# Side-chain swaps in a minibinder for dephospho-CoA kinase

The target is dephospho-CoA kinase from Pseudomonadota.

Target sequence: MQAEVIMFVVGITGGIGSGKSAATDYLAHQGITIVDADLASRVVVEPGQPALLAIAEHFGKHVITDDGALDRRALREIVFADPDALKALEGITHPAIGDELRRQIAASQSAYTVLVSPLLLETSQKELVDRVLVIDAPAELQVERTMTRDQVPEAQVAAIMKAQLERTKRLDQADDVAENHGSLEALHEQLQVLHQRYLELAQATS

Starting binder sequence: SALEDIIPRLLRFFKMEYEALVRKLGKGNKDANYAEFLRMQAELEKVLRKEGASDRQVAEALLTTEAIRRDAHQ

This is the structural model for those sequences.
């Protein structure tokens, strides 16, 4: 009789422009299953999903196309006309996303599983993970990667200050940090070390 | 505040919707993608101002949407 396997889960997060996808691409090439919270948010509203039925019951049949899919333009018009509609939508989708993430983690057959989420630490998604890896870039570099050069200087300074505050909060909650200062090779070297550590932790957990 | 709570949630919704649009239209359909991006930006600005956002808050939100757009096309 085989013992039940407990899946070791590494949560990956970081700010916009930090390079989370470069990190997950590397680990996927090592054979690790990547569960992506943004993709899960799209899966839960596909035709036949319970959350799509709940959306239709709440907002009306007009948010469903003839093919049975979510009419995203119709939904956007409702949400941008009334922000309270967003709260209702999130009340339907957030529990469904949580259930989908659990399902994908349970289906994983790799040595450990990655959950990548931009909002890992701000939501209950952090409860799904055993270890938190933050992909970190300096606040100035994050803003540089995401802003146009034509922005007013005051807005640029404010964006850097906000990014630094958010970065500090993430780092305070990290078990591990991979620094992304622009060199992909340097990032991969850090991830290789972390990958070996996660393989060891996953074996100890199982 | 209520406004400080709603801005990040509207931006998350914007991100999901723009990424879905890019997938549907294809990354190579740049003019259509950008036209829809600008339309979504205008809708976001309008709802933020209706909710009482300052010029600074609107500018910061629009900066975030630019980052979302660049991320979707990388």
């Amino acid at each position: 009789m085989q013992a039940e396997v407990i899946m070791f889960v590494v949560g990956i997060t970081g700010g916009i422009g930090s390079g989370k996808s470069a990190a997950t691409d590397y680990l996927a090439h090592q054979g690790i299953t990547i569960v992506d919270a943004d993709l899960a948010s799209r899966v839960v509203v596909e035709p036949g999903q319970p959350a799509l039925l709940a959306i239709a019951e709440h907002f009306g049949k007009h948010v469903i196309t003839d093919d049975g899919a979510l009419d995203r333009r119709a939904l956007r018009e409702i949400v941008f006309a009334d922000p309270d509609a967003l709260k209702a939508l999130e009340g339907i989708t957030h529990p469904a996303i949580g259930d989908e993430l659990r399902r994908q983690i349970a289906a994983s057959q790799s040595a450990y599983t990655v959950l990548v989420s931009p909002l890992l630490l701000e939501t209950s998604q952090k409860e799904l993970v055993d270890r938190v890896l933050v992909i970190d870039a300096p606040a100035e570099l994050q803003v540089e990667r995401t802003m146009t050069r034509d922005q007013v200087p005051e807005a640029q300074v404010a964006a850097i200050m906000k990014a630094q505050l958010e970065r500090t909060k993430r780092l305070d909650q990290a078990d591990d940090v991979a620094e992304n200062h622009g060199s992909l090779e340097a990032l991969h070297e850090q991830l290789q070390v972390l990958h070996q550590r996660y393989l060891e932790l996953a074996q100890a957990t199982s | 505040s209520a406004l400080e709570d709603i801005i990040p949630r509207l931006l998350r919704f914007f991100k999901m919707e723009y990424e879905a649009l890019v997938r549907k239209l294809g990354k190579g359909n740049k003019d259509a993608n950008y036209a829809e991006f600008l339309r979504m930006q205008a809708e976001l600005e309008k709802v933020l101002r209706k909710e009482g956002a300052s010029d600074r808050q609107v500018a910061e939100a629009l900066l975030t949407t630019e980052a979302i757009r660049r991320d979707a096309h990388q």

All structures and binding changes here are computed predictions, not laboratory observations.

## Round 1: p.Glu43Leu

What happens when leucine replaces glutamate 43 in the binder's second helix?

Prediction: The variant ranks better and becomes the working design. Both side chains rest against target Phe80, but leucine probably suits that aromatic ring better than a charged group does. Binder Phe14 also comes into contact with Phe80, and binder Glu60 meets target Ala158.

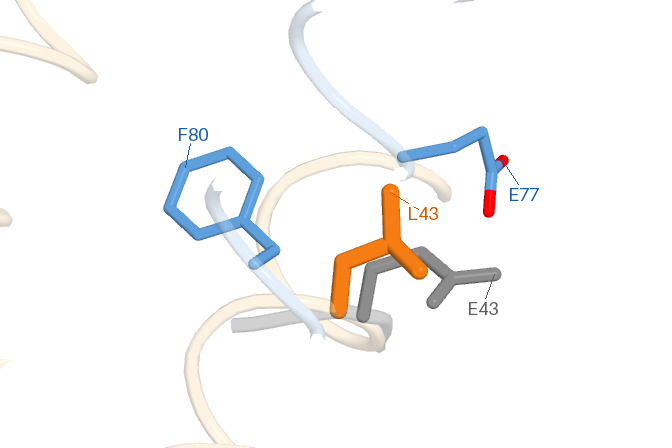
The p.Glu43Leu swap, with the old side chain in gray, the new one in orange, and target Glu77 and Phe80 in blue. Throughout, dashed lines are the polar contacts of just the one model drawn; the discussion ignores those that don't recur across predictions.

## Round 2: p.Lys15Arg

Does it matter whether lysine or arginine supplies the positive charge at position 15 in the binder's first helix?

Prediction: With arginine, the binder is predicted to bind more tightly, and the swap is kept. Arg15 preserves lysine's salt bridge to target Asp38 and adds packing against target Pro118. Its broad, flat guanidinium group may help it serve both partners.

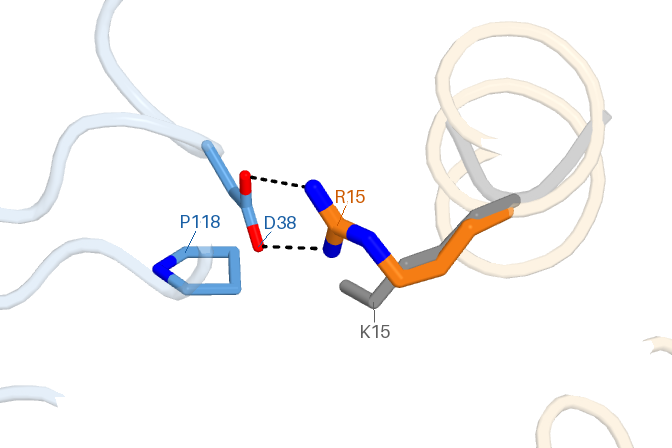
The p.Lys15Arg swap beside target Asp38 and Pro118.

## Round 3: p.Ala20Asp and p.Ile68Met

What comes of pairing aspartate in the first helix with methionine in the third?

Prediction: The pair ranks about the same, so neither swap is kept. Binder Asp20 retains alanine's contact with target Arg72 and adds a salt bridge to it. Binder Met68 settles against target Ile16, which isoleucine only grazes. These extra contacts bring no clear net benefit.

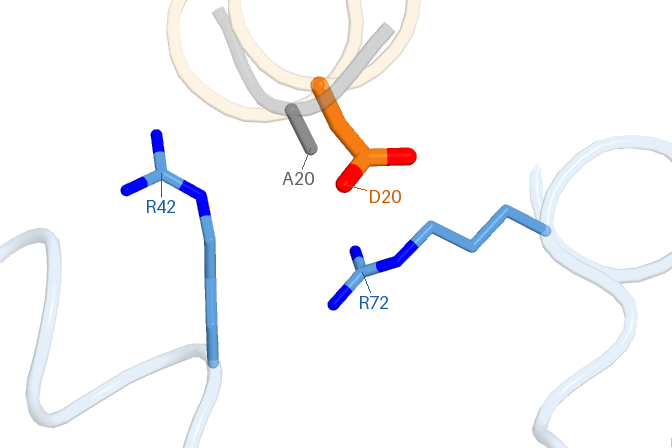
The p.Ala20Asp swap with target Arg42 and Arg72.

## Round 4: p.Arg12Phe

How does the binder fare with an aromatic ring in place of arginine 12 in its first helix?

Prediction: It ranks worse, and the working design keeps arginine. Either residue lies against target Leu119, so the contacts alone do not explain the drop. A rigid, bulky ring may fit poorly here despite having a hydrophobic neighbor.

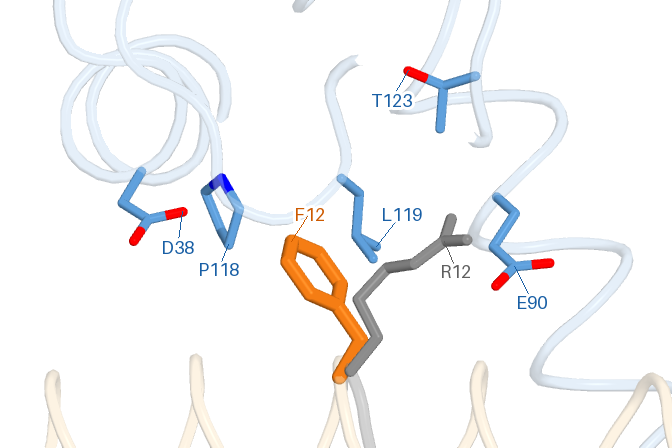
The p.Arg12Phe swap among target Asp38, Glu90, Pro118, Leu119 and Thr123.

## Round 5: p.Glu51Gln

What if glutamate 51, in the binder's second helix, becomes its neutral amide counterpart?

Prediction: The ranking is essentially unchanged, and glutamate stays. Both side chains lean on target Pro83. Proline has no charge to pair with, so this contact plausibly depends on shape, which the swap largely preserves.

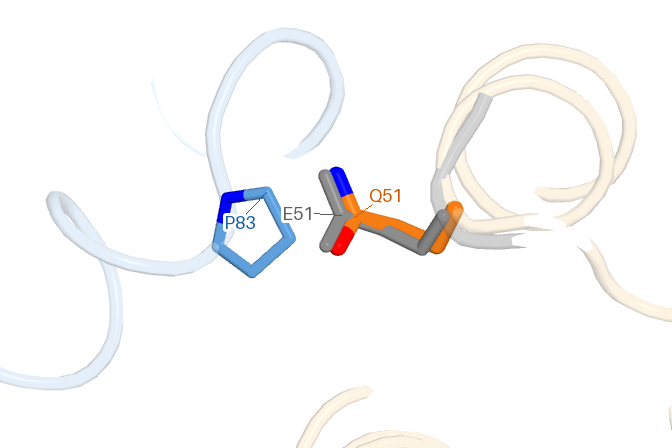
The p.Glu51Gln swap next to target Pro83.

## Round 6: p.Arg39Trp and p.Asp71Val

What follows when two charged binder residues, in the second and third helices, turn hydrophobic?

Prediction: This variant ranks far worse and is set aside. In the working design, binder Arg39 sits near the similarly charged target Arg73, while binder Asp71 touches target Ile16 and hydrogen-bonds to the backbone of target Gly17. The variant cannot be placed reliably on the target, so its contacts are unknown. Valine's side chain cannot make that hydrogen bond, and tryptophan may be too large, but neither effect is isolated.

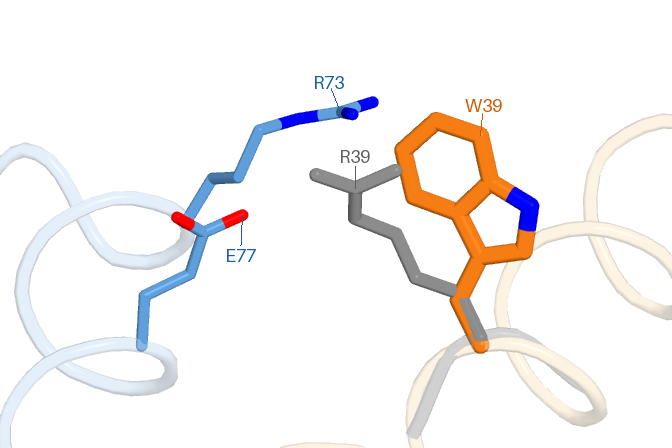
The p.Arg39Trp swap, overlaid on the working design's pose, with target Arg73 and Glu77.

## Round 7: p.Ile6Leu and p.Arg23His

How do leucine and histidine, toward opposite ends of the first helix, affect the design?

Prediction: Together they are predicted to tighten binding, and both carry forward. Binder Leu6 contacts target Pro83, as isoleucine does. Binder Arg23 holds a positive charge close to target Arg42, whereas the mostly neutral His23 only brushes it. Reduced repulsion is a plausible explanation, though the credit belongs to the pair. Elsewhere, binder Arg9, Leu43 and Arg56 gain contacts with target Leu86, Glu77 and Glu154, respectively, and binder Glu19 is no longer close to the negative target Asp38.

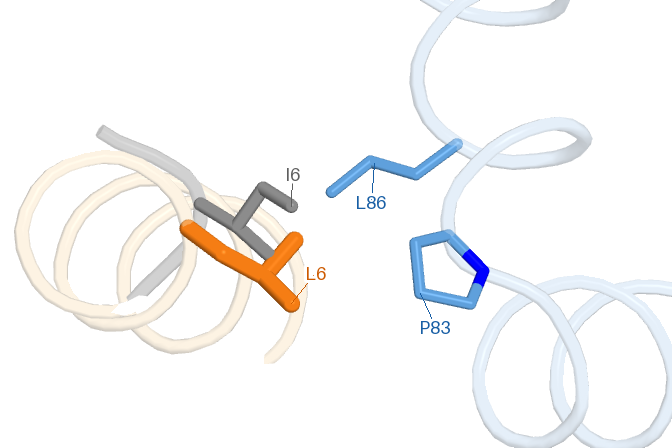
The p.Ile6Leu swap near target Pro83 and Leu86.

## Round 8: p.Ala20Gln and p.Ile68Ser

What is the effect of two polar replacements, glutamine in the first helix and serine in the third?

Prediction: The binder is predicted to bind more weakly, and both swaps are dropped. Binder Gln20 keeps alanine's contact with target Arg72 and adds packing and a hydrogen bond with target Arg42. Binder Ser68, like isoleucine, hardly reaches target Ile16.

Binder Ala67 gains a contact with target Thr146, but binder Arg56 loses target Glu154 and Ala155, binder Leu63 loses target Gln156, and binder Glu19 again approaches target Asp38. Those costs may outweigh the new hydrogen bond, although they cannot be assigned to either swap.

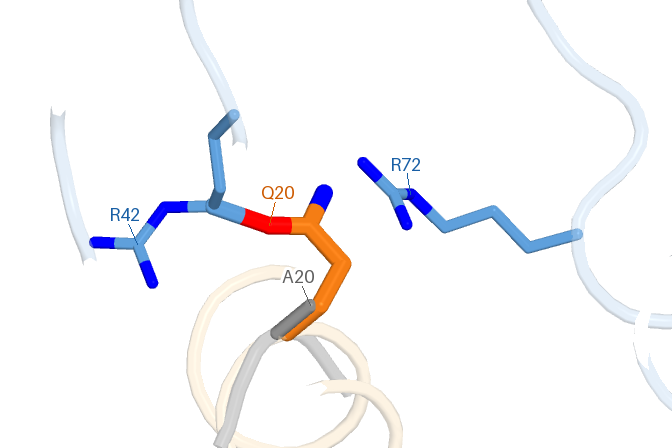
The p.Ala20Gln swap alongside target Arg42 and Arg72.

## Round 9: p.Glu17Arg and p.Leu63Ala

Where does the design stand after a charge reversal in the first helix and a shortened side chain in the third?

Prediction: It ranks far worse, leaving the working design unchanged. Before the swaps, binder Glu17 forms salt bridges with target Arg72 and Arg76, and binder Leu63 rests on target Gln156. Afterward, no dependable bound arrangement emerges. An arginine facing two target arginines would probably be repelled, though trimming Leu63 could also contribute.

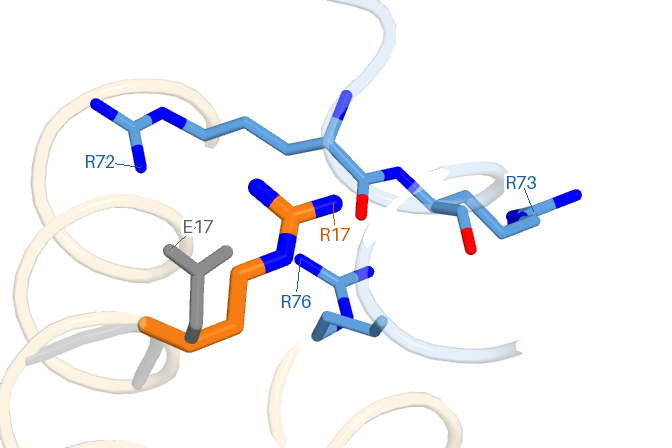
The p.Glu17Arg swap, superimposed on the working design's pose, with target Arg72, Arg73 and Arg76.

## Round 10: p.Arg12Asn and p.Val47Gly

What do two smaller residues do, asparagine in the first helix and glycine in the second?

Prediction: The combination ranks better and becomes the working design. Binder Asn12 maintains arginine's contact with target Leu119. Binder Val47 sits against target Phe80 and Pro83, whereas Gly47 only skims Phe80. Meanwhile, binder Glu17 gains packing with target Arg72, and binder Leu43 with target Arg76. Glycine usually destabilizes helices, but less bulk may let these helices settle differently against the target. Neither swap is tested alone.

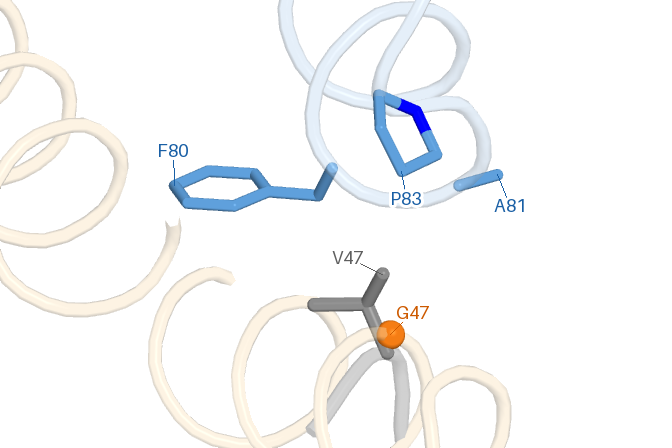
The p.Val47Gly swap beside target Phe80, Ala81 and Pro83.

## Round 11: p.Ala20Gly

Does removing the methyl group of alanine 20, in the binder's first helix, make a difference?

Prediction: The variant ranks about level with the working design, which keeps alanine. Gly20 gives up the contact with target Arg72 and scarcely touches target Arg42. Binder Glu36 loses its salt bridge to target Arg76, and binder Glu19 moves near target Asp38. The contacts do not explain why these changes cost so little.

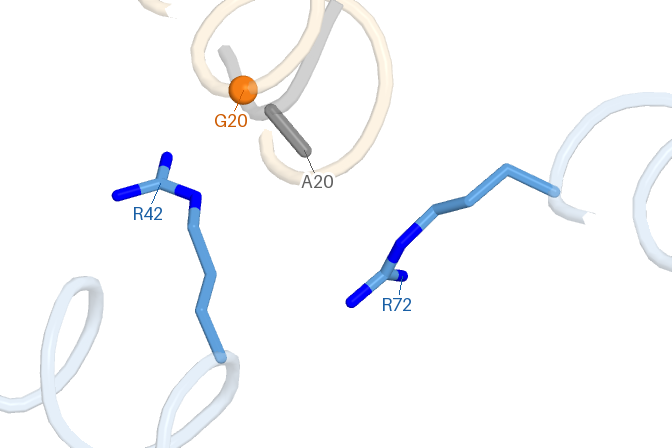
The p.Ala20Gly swap with target Arg42 and Arg72.

## Round 12: p.Phe13Ser

What happens when serine takes the place of phenylalanine 13, midway along the binder's first helix?

Prediction: The design is predicted to bind far more weakly, so phenylalanine stays. Its ring nestles among target Arg76, Val79, Phe80, Leu86 and Leu89, while serine makes only glancing contact with Val79, Phe80 and Leu86. Binder Leu43, Leu44 and Leu63 also lose their respective contacts with target Arg76, Phe80 and Gln156. This suggests that filling the largely hydrophobic patch helps seat the wider interface.

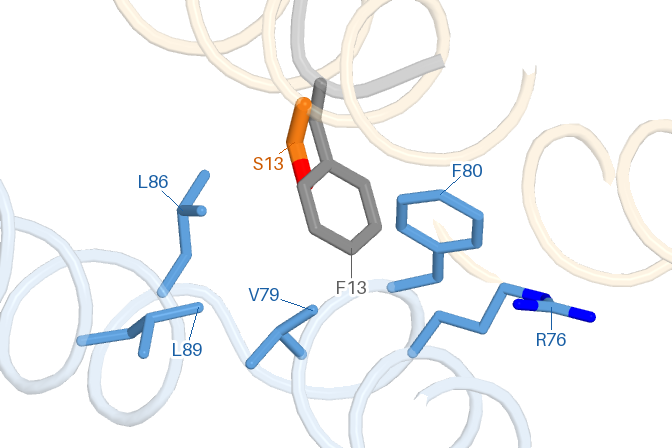
The p.Phe13Ser swap among target Arg76, Val79, Phe80, Leu86 and Leu89.

## Round 13: p.Arg39Leu

How does leucine compare with arginine at position 39 in the binder's second helix?

Prediction: The two rank about equally, and arginine remains. Leucine removes a positive charge near target Arg73 but finds no consistent partner on the target. Removing a like-charge pairing does not automatically improve a design.

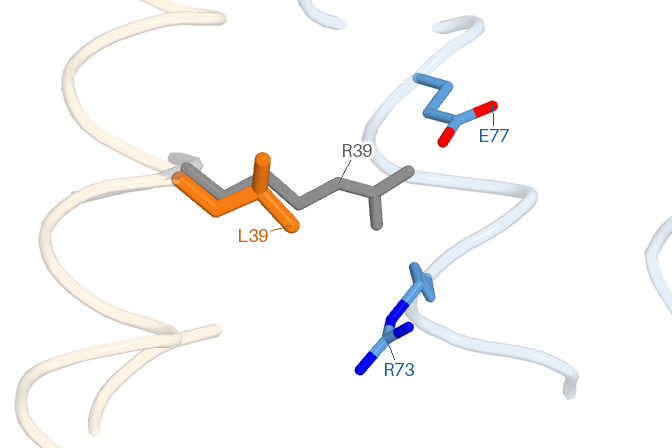
The p.Arg39Leu swap near target Arg73 and Glu77.

## Round 14: p.Glu19Val

What if glutamate 19 in the binder's first helix gives way to valine?

Prediction: Predicted binding holds about steady, and the swap is not adopted. Either side chain makes only marginal contact with target Arg42. Binder His23 now rests against that arginine, without evident benefit.

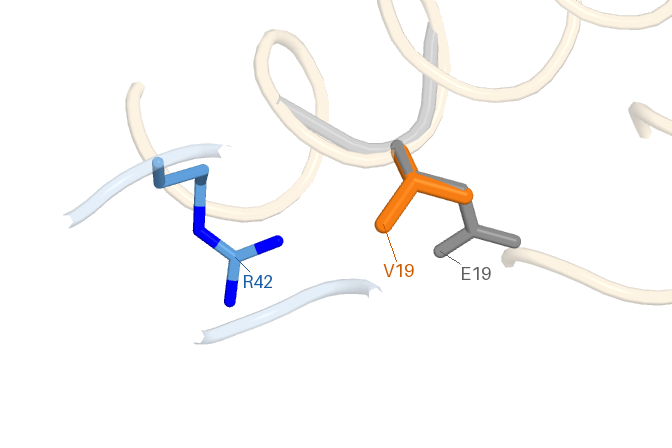
The p.Glu19Val swap next to target Arg42.

## Round 15: p.Phe13Pro and p.Ile68Met

How does the binder respond to proline in its first helix together with methionine in its third?

Prediction: It ranks far worse, and neither swap is retained. In the working design, binder Phe13 fills the patch around target Phe80, while binder Ile68 just grazes target Ile16. The variant has no trustworthy pose to compare. Proline is the likelier cause, since it removes the ring and tends to disrupt helices, and Met68 appears in round 3 without a net penalty.

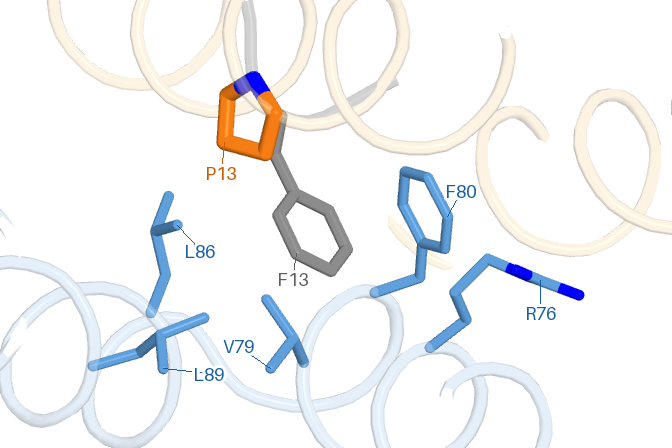
The p.Phe13Pro swap, overlaid on the working design's pose, with target Arg76, Val79, Phe80, Leu86 and Leu89.

## The resulting design

The working design from round 10 is the best of the series and ranks far better than the start, with a confidently modelled interface. It carries p.Ile6Leu, p.Arg12Asn, p.Lys15Arg, p.Arg23His, p.Glu43Leu and p.Val47Gly.

Final binder sequence: SALEDLIPRLLNFFRMEYEALVHKLGKGNKDANYAEFLRMQALLEKGLRKEGASDRQVAEALLTTEAIRRDAHQ

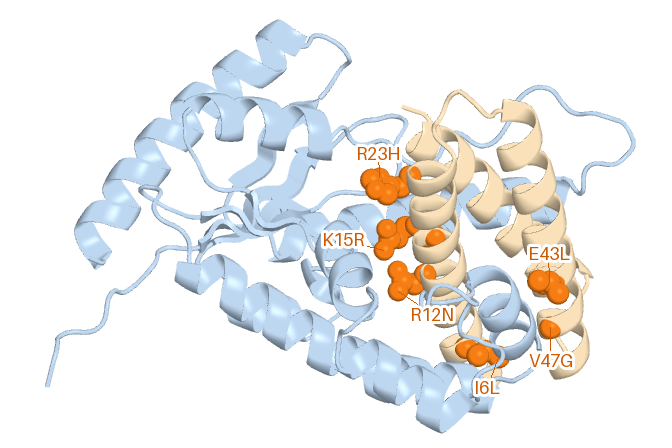
The whole final complex, with the target in pale blue, the binder in pale orange, and side chains that differ from the start as orange spheres.

## What does this target want from a binder?

The predictions favor hydrophobic coverage of the patch around target Phe80 and Leu86. The large ring of binder Phe13 is central, supported by binder Leu10, Phe14, Leu43 and Leu44, with leucine preferred over glutamate at 43.

Around that patch, they favor complementary charges: binder Glu17 facing target Arg72 and Arg76, and binder Arg15 facing target Asp38. The final model also pairs binder Arg9 with target Glu90 and binder Glu36 with target Arg73 and Arg76, while binder Asp71 hydrogen-bonds to the backbone of target Gly17.

On the binder, Leu6 with His23 and Asn12 with Gly47 are favored as pairs, and the single swaps tried at 19, 20, 39 and 51 change little. The predictions argue against serine at 13 and phenylalanine at 12, and against the combinations Pro13 with Met68, Arg17 with Ala63, Trp39 with Val71, and Gln20 with Ser68.